# Shaping a minibinder against a response regulator domain

Our target is a response regulatory domain-containing protein from Hyphomicrobiales, and we start from a 93-residue minibinder that rests two helices against it.

Target sequence: MAGANGKILIVEDDALIAMLLEDMLSELSYEVAGVAAGLEEALTLADSVVFDAAILDVSLAGRSSLPVAKLLDEKGKPYIFATGYGSLPDGMEESGKHVLGKPYQLHELETALAGLRINS

Starting design: NSLSPREQARASRWIRRILRLIVKAFRRYDVGPEGGRLIVAVMFWLRDLLRSLNDVPQFERNYRELLRAMRKLHRFFRRKGFRAAEREAARLM

In silico complex, binder last:
């Protein structure tokens, strides 16, 4: 069945990258639980949508995504960070979370998602 | 000086097909660092193309650059013997 590997919330403000992630998740047999392009939308969807894990951009239109990460931590939902070329933003260092550099290859996404152990 | 809604829809469908080529190439082949760099270039021009739907001259410039990047990617697929990716890249141009 589609989504056999889990339901993923995408938090990403770049429309092309969000489209790429949807196609990659489909290829890896994940279902997209939702797509949020901004901080407020991400907080709303994280509270209202059924999902197993999230892919979280470190920056949403120049604003930190740390409030979303905090909410996900409170909910016990695993997530990976997607960052541009370079290091994690301040405040996210040594989080122990999986981090992907954009643009990432399919095998990198697969490995990061498998590390979250959504379905054993 | 914008693309019409019909033209924007056609461009969006074409962009989606290029993205699907990239994902399927990643699944089927080890593209390596050279393939990765060529794909990054295609992604850069896809983003600029998508962002220029309401500026026809800019869209046309971005389209030409995207085609140039796609031709380089196609030649890379051909040189590596990645036949399915080569055929699909050729179809998209």
């Amino acid at each position: 069945m589609a989504g056999a590997n889990g339901k993923i919330l995408i938090v990403e403000d770049d429309a092309l990258i969000a489209m790429l992630l949807e196609d990659m998740l489909s290829e890896l047999s994940y279902e997209v639980a939702g797509v949020a392009a901004g901080l407020e939308e991400a907080l709303t969807l994280a509270d209202s949508v059924v999902f197993d894990a999230a892919i979280l951009d470190v920056s949403l239109a120049g604003r930190s995504s740390l409030p979303v990460a905090k909410l996900l931590d409170e909910k016990g939902k695993p997530y990976i960070f997607a960052t541009g070329y370079g290091s994690l933003p301040d405040g996210m260092e040594e989080s122990g979370k999986h981090v992907l550099g954009k643009p990432y290859q399919l095998h990198e996404l697969e490995t990061a998602l498998a590390g979250l152990r959504i379905n054993s | 000086n914008s693309l019409s809604p019909r033209e924007q829809a056609r461009a969006s469908r074409w962009i989606r097909r290029i993205l699907r080529l990239i994902v399927k190439a990643f699944r089927r082949y080890d593209v390596g660092p050279e393939g990765g760099r060529l794909i990054v270039a295609v992604m850069f021009w896809l983003r600029d193309l998508l962002r220029s739907l309401n500026d026809v001259p800019q869209f046309e410039r971005n389209y030409r650059e995207l085609l140039r990047a796609m031709r380089k990617l196609h030649r890379f697929f051909r040189r590596k013997g990645f036949r399915a990716a080569e055929r699909e890249a050729a179809r998209l141009m």

Binder helix 1 lies along the target's hydrophobic Leu16, Met19, Leu20, Met24 and Leu106, with arginines pairing with the nearby Glu22, Asp23 and Glu27. Binder helix 2 meets target Leu16 and two loop residues, Asp14 and Pro103.

All structures and outcomes here come from computation, not from experiment. Each variant is built on the running best, initially the starting design, and compared with it.

## 1. Leu19→Phe

Q: Binder Leu19, in helix 1, nestles against target Leu16, Met19 and Leu20. How would you characterise the impact of Leu19→Phe on the bound state?

A: The bound state is predicted to be destabilised, and no reliable placement of the binder emerges. The ring is still hydrophobic, but it may fit this patch less well than leucine's smaller, branched side chain.

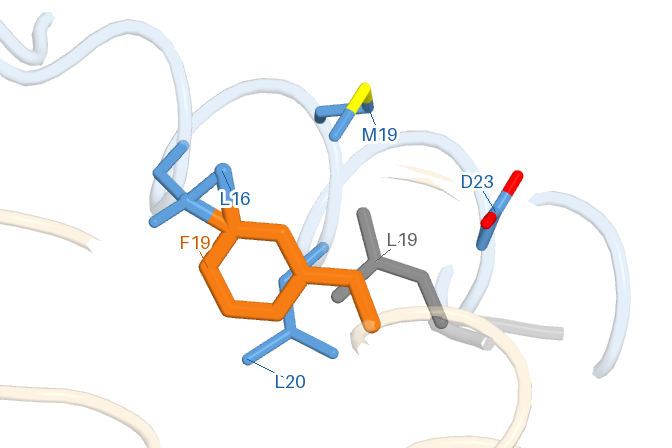
Leu19→Phe, with the old side chain in gray, the new one in orange, and target Leu16, Met19, Leu20 and Asp23 in blue. These views use one predicted model apiece and draw its polar contacts as dashes; only those that persist from model to model count as bonds in the text.

## 2. Ile15→Phe

Q: Binder Ile15, in helix 1, only grazes target Leu16 and Met19. Does Ile15→Phe leave affinity intact?

A: No, predicted affinity drops. The modelled complex is too uncertain to show new contacts. Perhaps this edge of the interface has no room for a rigid ring.

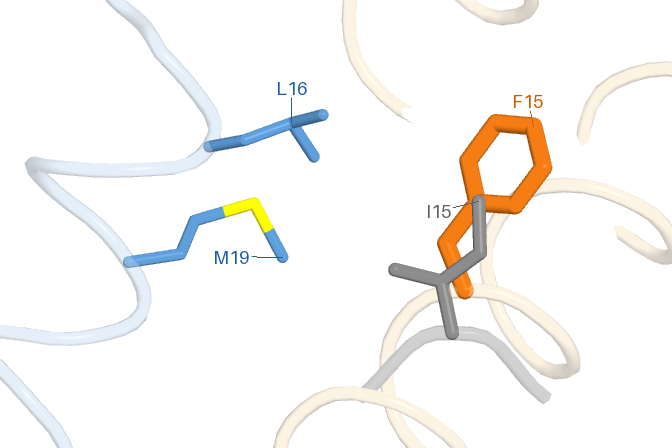
Ile15→Phe beside target Leu16 and Met19.

## 3. Arg16→Asn

Q: Binder Arg16, in helix 1, lies against target Met19 and Asp23, hydrogen-bonds to the Met19 backbone, and forms salt bridges with Glu22 and Asp23. Is binding diminished in the Arg16→Asn variant?

A: Yes, predicted binding is diminished, and the binder's position becomes uncertain. Losing arginine's contacts need not be the cause: asparagine is a poor helix former and may unsettle helix 1.

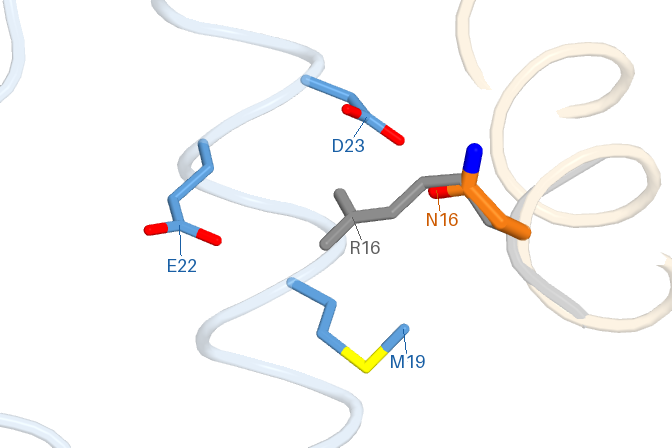
Arg16→Asn laid onto the earlier design's pose, with target Met19, Glu22 and Asp23.

## 4. Arg27→Gln

Q: Binder Arg27, in helix 1, touches target Leu106 and forms a salt bridge with target Glu27. Can the Arg27→Gln variant out-bind the running best?

A: No, it is predicted to fall short, with no dependable bound arrangement. Shorter and uncharged, glutamine may be a poorer partner for this acidic stretch.

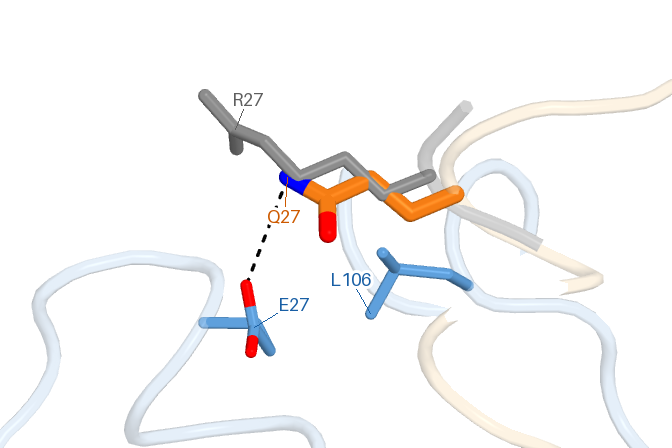
Arg27→Gln near target Glu27 and Leu106.

## 5. Leu19→Pro

Q: Return to binder Leu19, seated on target Leu16, Met19 and Leu20. Does Leu19→Pro weaken or strengthen the association?

A: It weakens the modelled association, leaving no trustworthy contacts to inspect. Proline lacks the backbone amide hydrogen that helices rely on, so it probably distorts helix 1 as well as giving up leucine's fit.

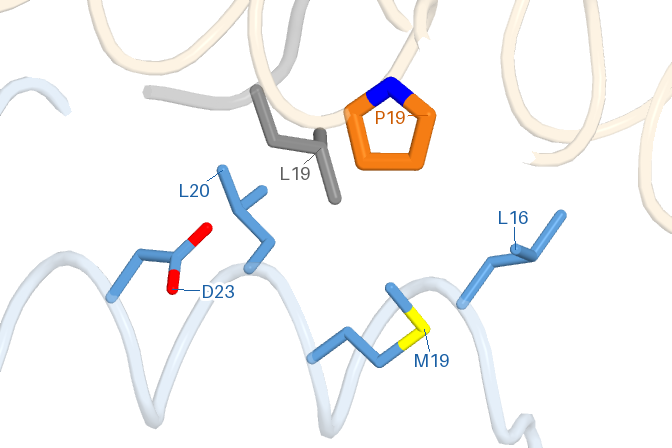
Leu19→Pro facing target Leu16, Met19, Leu20 and Asp23.

## 6. Arg20→Glu

Q: Binder Arg20, in helix 1, just brushes target Asp23. Is Arg20→Glu favourable or unfavourable for binding?

A: Unfavourable, by prediction, and how the variant docks is unclear. A negative charge near the target's acidic residues plausibly repels them, even without close contact. The starting design remains the running best.

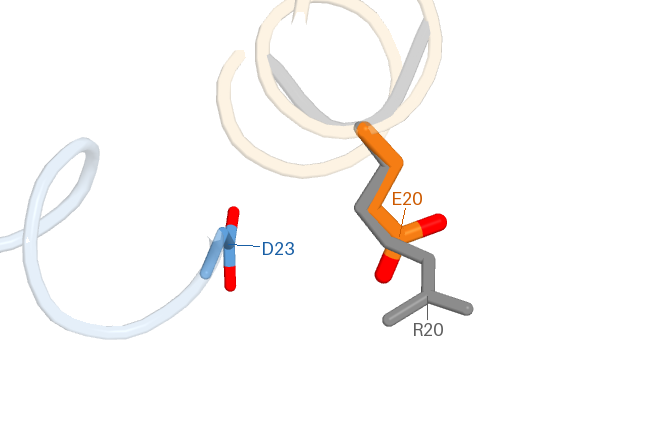
Arg20→Glu laid onto the earlier design's pose, with target Asp23.

## 7. Gly36→Trp

Q: Binder Gly36, in helix 2, makes no consistent contact with the target. What does Gly36→Trp do to the bound state?

A: The bound state is predicted to be stabilised. Tryptophan covers the target loop at Pro103, Tyr104 and Gln105, while binder Met43 shifts from target Leu16 to Pro103. The broad ring likely buries surface that glycine cannot reach. We carry this replacement forward.

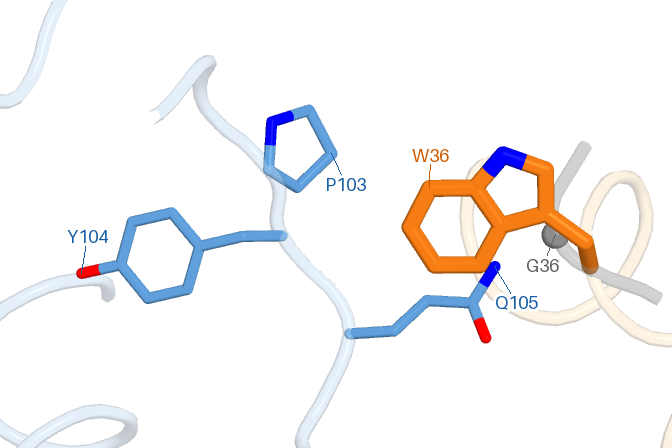
Gly36→Trp beside target Pro103, Tyr104 and Gln105.

## 8. Phe26→Tyr

Q: Binder Phe26, in helix 1, leans on target Met24, Gln105 and Leu106. Does Phe26→Tyr leave affinity unchanged?

A: No, predicted affinity actually increases. Tyrosine keeps the same partners. Binder Met43 gains target Leu16 and Leu20, while binder Trp36 loses target Pro103 and Tyr104. These mixed changes offer no clear explanation, though a polar tip may suit the loop's edge. This variant becomes the running best.

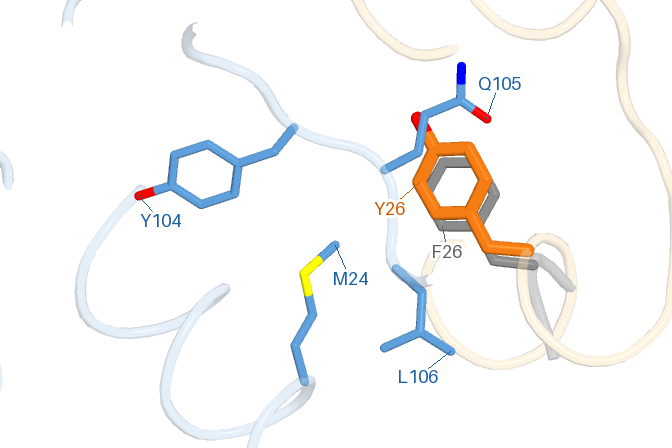
Phe26→Tyr with target Met24, Tyr104, Gln105 and Leu106.

## 9. Tyr26→Gln

Q: Binder Tyr26 now sits against target Met24, Gln105 and Leu106. Is binding diminished in the Tyr26→Gln variant?

A: No; predicted binding is greatly enhanced. Glutamine touches target Leu106 and hydrogen-bonds to its backbone, and binder Trp36 regains target Pro103 and Tyr104. Binder Arg27 loses its salt bridge to target Glu27, and binder Met43 leaves target Leu16. The slimmer amide probably satisfies a backbone group while letting the tryptophan settle on the loop. The running best now carries Gln26 and Trp36.

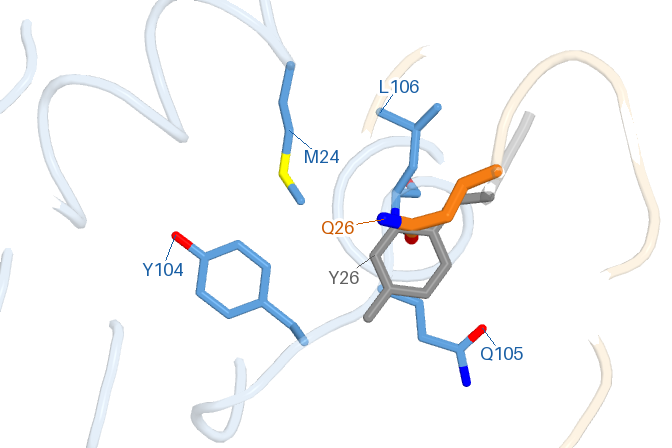
Tyr26→Gln with target Met24, Tyr104, Gln105 and Leu106.

## 10. Trp36→Arg

Q: Binder Trp36 spans target Pro103, Tyr104 and Gln105. Can the Trp36→Arg variant out-bind the running best?

A: No, its computed binding falls short. Arginine hydrogen-bonds to target Gln105 and forms a salt bridge with Glu108, but leaves Pro103 and Tyr104. Binder Gln26 and Met43 pick up target Gln105 and Leu16, respectively. Polar links must compete with water, and here they apparently cannot repay the loss of the ring.

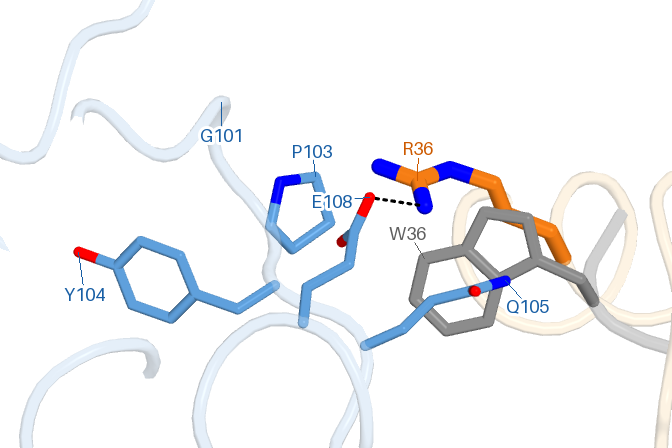
Trp36→Arg among target Gly101, Pro103, Tyr104, Gln105 and Glu108.

## 11. Trp36→Phe

Q: Stay with binder Trp36, on target Pro103, Tyr104 and Gln105. Does Trp36→Phe weaken or strengthen the association?

A: Neither; the predicted association is about the same. Phenylalanine reaches the same loop residues, suggesting that a smaller aromatic face is enough. The running best keeps tryptophan.

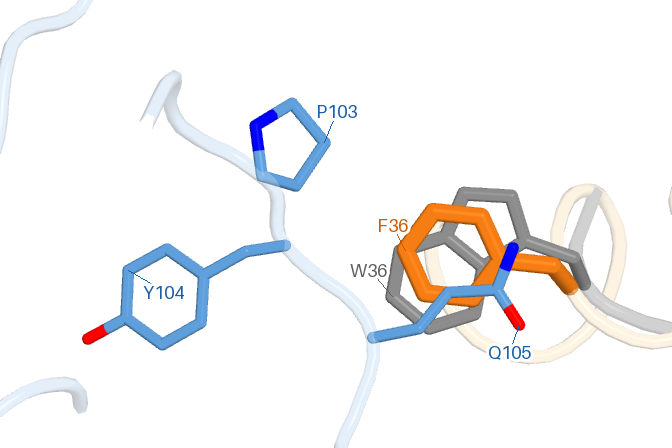
Trp36→Phe beside target Pro103, Tyr104 and Gln105.

## 12. Lys24→Arg

Q: Binder Lys24, in helix 1, forms a salt bridge with target Glu27. Is Lys24→Arg favourable or unfavourable for binding?

A: Neither; it looks neutral in the prediction. Arginine makes the same salt bridge, so either positive side chain seems to serve. Lysine stays.

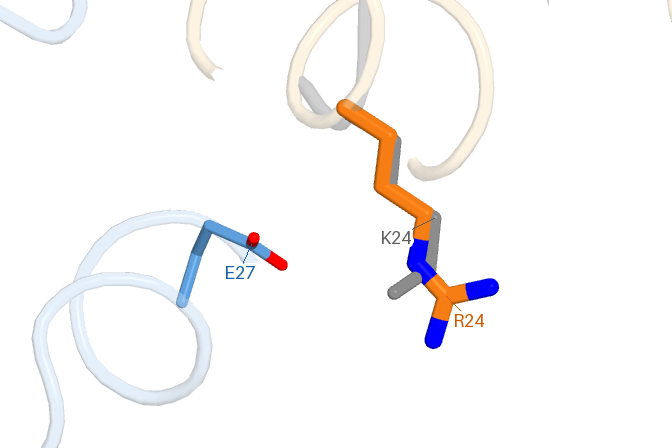
Lys24→Arg next to target Glu27.

## 13. Arg16→Trp

Q: Binder Arg16 rests on target Met19, bonds to its backbone, and pairs with target Glu22 and Asp23. How does Arg16→Trp affect the bound state?

A: The modelled bound state is strongly destabilised, and the binder cannot be placed with any assurance. A bulky, rigid ring may crowd the target helix where flexible arginine can bend aside.

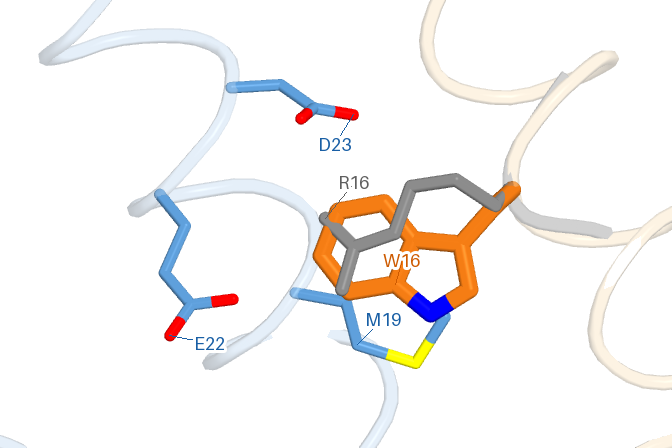
Arg16→Trp laid onto the earlier design's pose, with target Met19, Glu22 and Asp23.

## 14. Glu65→Arg

Q: Binder Glu65, in helix 3, has no lasting contact with the target. Does Glu65→Arg leave affinity intact?

A: Yes, predicted affinity is essentially intact. Arginine finds no regular partner either, so the reversed charge is probably too distant to matter. We keep glutamate.

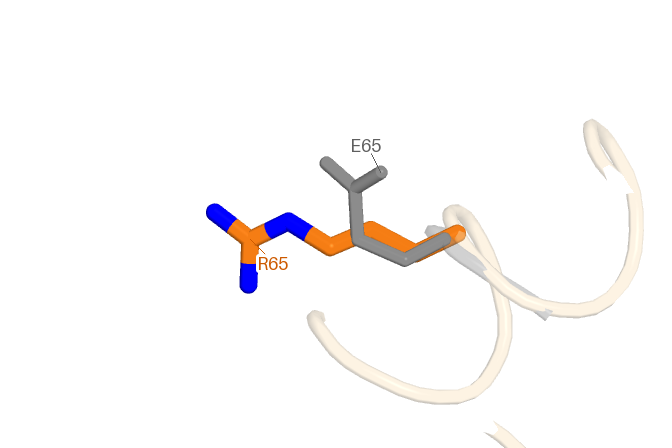
Glu65→Arg, with no target residue close enough to draw.

## 15. Arg16→Ala

Q: Consider binder Arg16 again, with its hydrogen bond to target Met19 and salt bridges to Glu22 and Asp23. Is binding diminished in the Arg16→Ala variant?

A: No, predicted binding is about the same, although alanine merely skims target Met19 and Asp23. Arginine's bonds therefore seem to add little in this design. Alanine is small and favours helices, which may spare it the difficulties of tryptophan and asparagine, though asparagine's result comes from the starting design. The running best retains arginine.

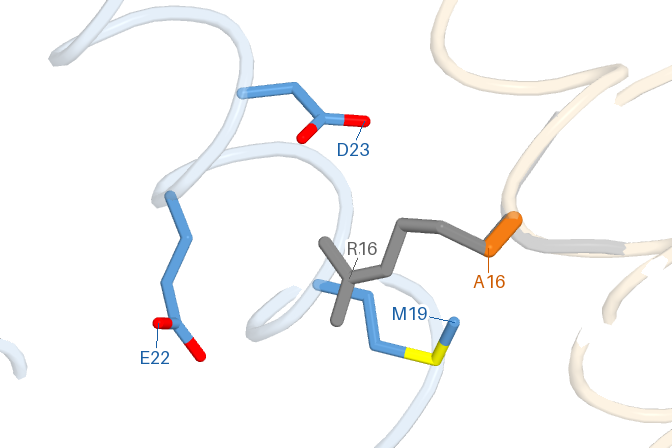
Arg16→Ala near target Met19, Glu22 and Asp23.

## 16. Leu19→Tyr

Q: Binder Leu19 still contacts target Leu16, Met19 and Leu20. Can the Leu19→Tyr variant out-bind the running best?

A: No, it is predicted to fall far short. Tyrosine retains only target Leu16. Binder Val23 loses target Leu106, binder Lys24 its salt bridge, and binder Gln26 its hydrogen bond. The longer side chain may prop helix 1 away from the target.

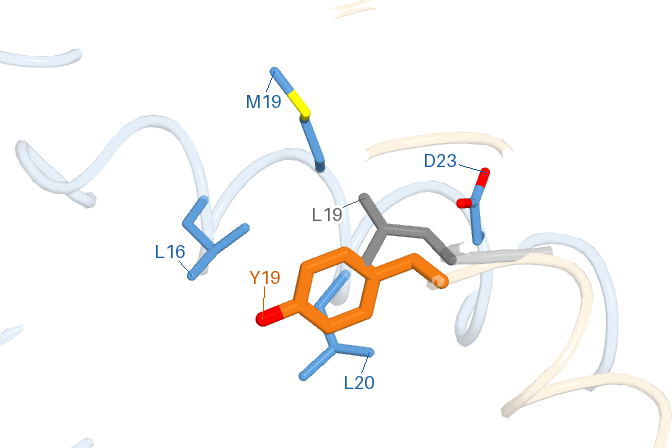
Leu19→Tyr facing target Leu16, Met19, Leu20 and Asp23.

## 17. Trp36→Met

Q: Binder Trp36 lies across target Pro103, Tyr104 and Gln105. Does Trp36→Met weaken or strengthen the association?

A: It weakens the computed association. Methionine reaches only target Gln105. Hydrophobicity alone seems insufficient, as a flexible chain lacks the flat face that tryptophan and phenylalanine present to the loop.

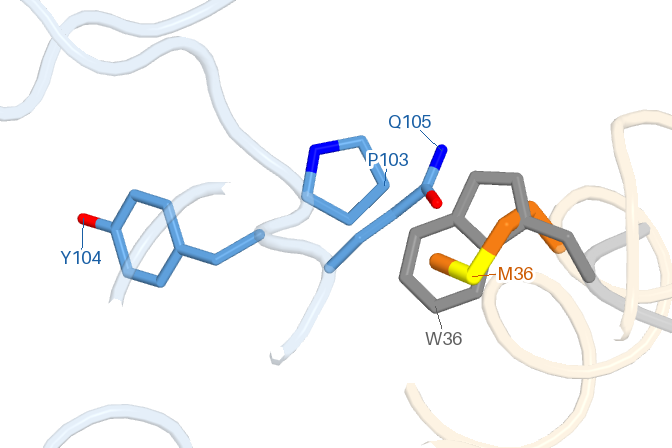
Trp36→Met beside target Pro103, Tyr104 and Gln105.

## 18. Leu19→Phe

Q: Binder Leu19 meets target Leu16, Met19 and Leu20. With Gln26 and Trp36 now in the binder, is Leu19→Phe favourable or unfavourable?

A: Strongly unfavourable for predicted binding. Phenylalanine keeps those partners, but in helix 2, binder Met43, Leu46 and Arg47 lose their packing against target Leu20, Leu16 and Asp14, respectively. The ring probably makes room for itself at its neighbours' expense. Leucine stays.

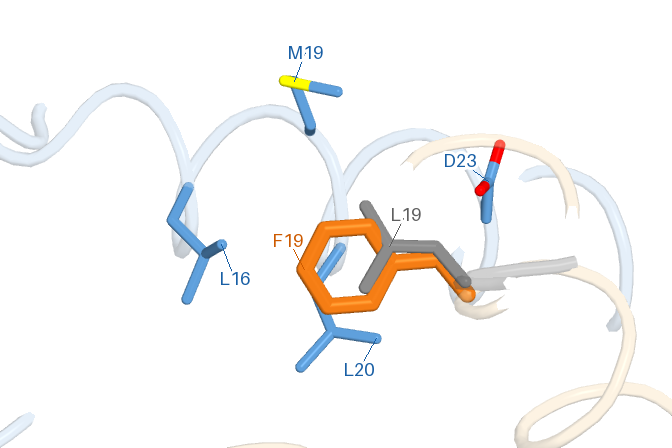
Leu19→Phe facing target Leu16, Met19, Leu20 and Asp23.

## What this target wants from a binder

The best design overall differs from the start by Phe26→Gln and Gly36→Trp. It is predicted to bind far better, and its interface is modelled with confidence.

Final design: NSLSPREQARASRWIRRILRLIVKAQRRYDVGPEGWRLIVAVMFWLRDLLRSLNDVPQFERNYRELLRAMRKLHRFFRRKGFRAAEREAARLM

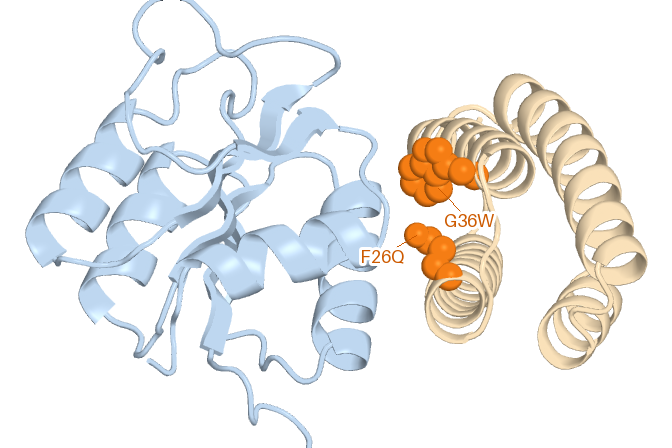
The whole final complex, with the target pale blue, the binder pale orange, and the side chains from Phe26→Gln and Gly36→Trp as orange spheres.

The predictions favour leucine at binder position 19, fitted against target Leu16, Met19 and Leu20. At binder position 36 they favour an aromatic face, tryptophan or phenylalanine, over the target's Pro103–Gln105 loop. At binder position 26 they prefer glutamine, which can bond to the backbone of target Leu106, to either ring tried.

Near the target's acidic residues, they favour keeping binder Arg20 and Arg27, the latter paired with target Glu110 in the final model. Binder position 24 accepts lysine or arginine, and position 16 accepts arginine or alanine. The binder's Val23, Val40, Met43, Leu46 and Leu50 add hydrophobic contact, and its Arg47 and Arg51 meet target Asp14, but no variant tests these positions.

In the binder, the predictions argue against aromatic residues or proline at 19, phenylalanine at 15, tryptophan or asparagine at 16, glutamate at 20, glutamine at 27, and glycine, arginine or methionine at 36. Overall, they favour side chains that fit their own patch of the target while leaving the rest of the interface seated.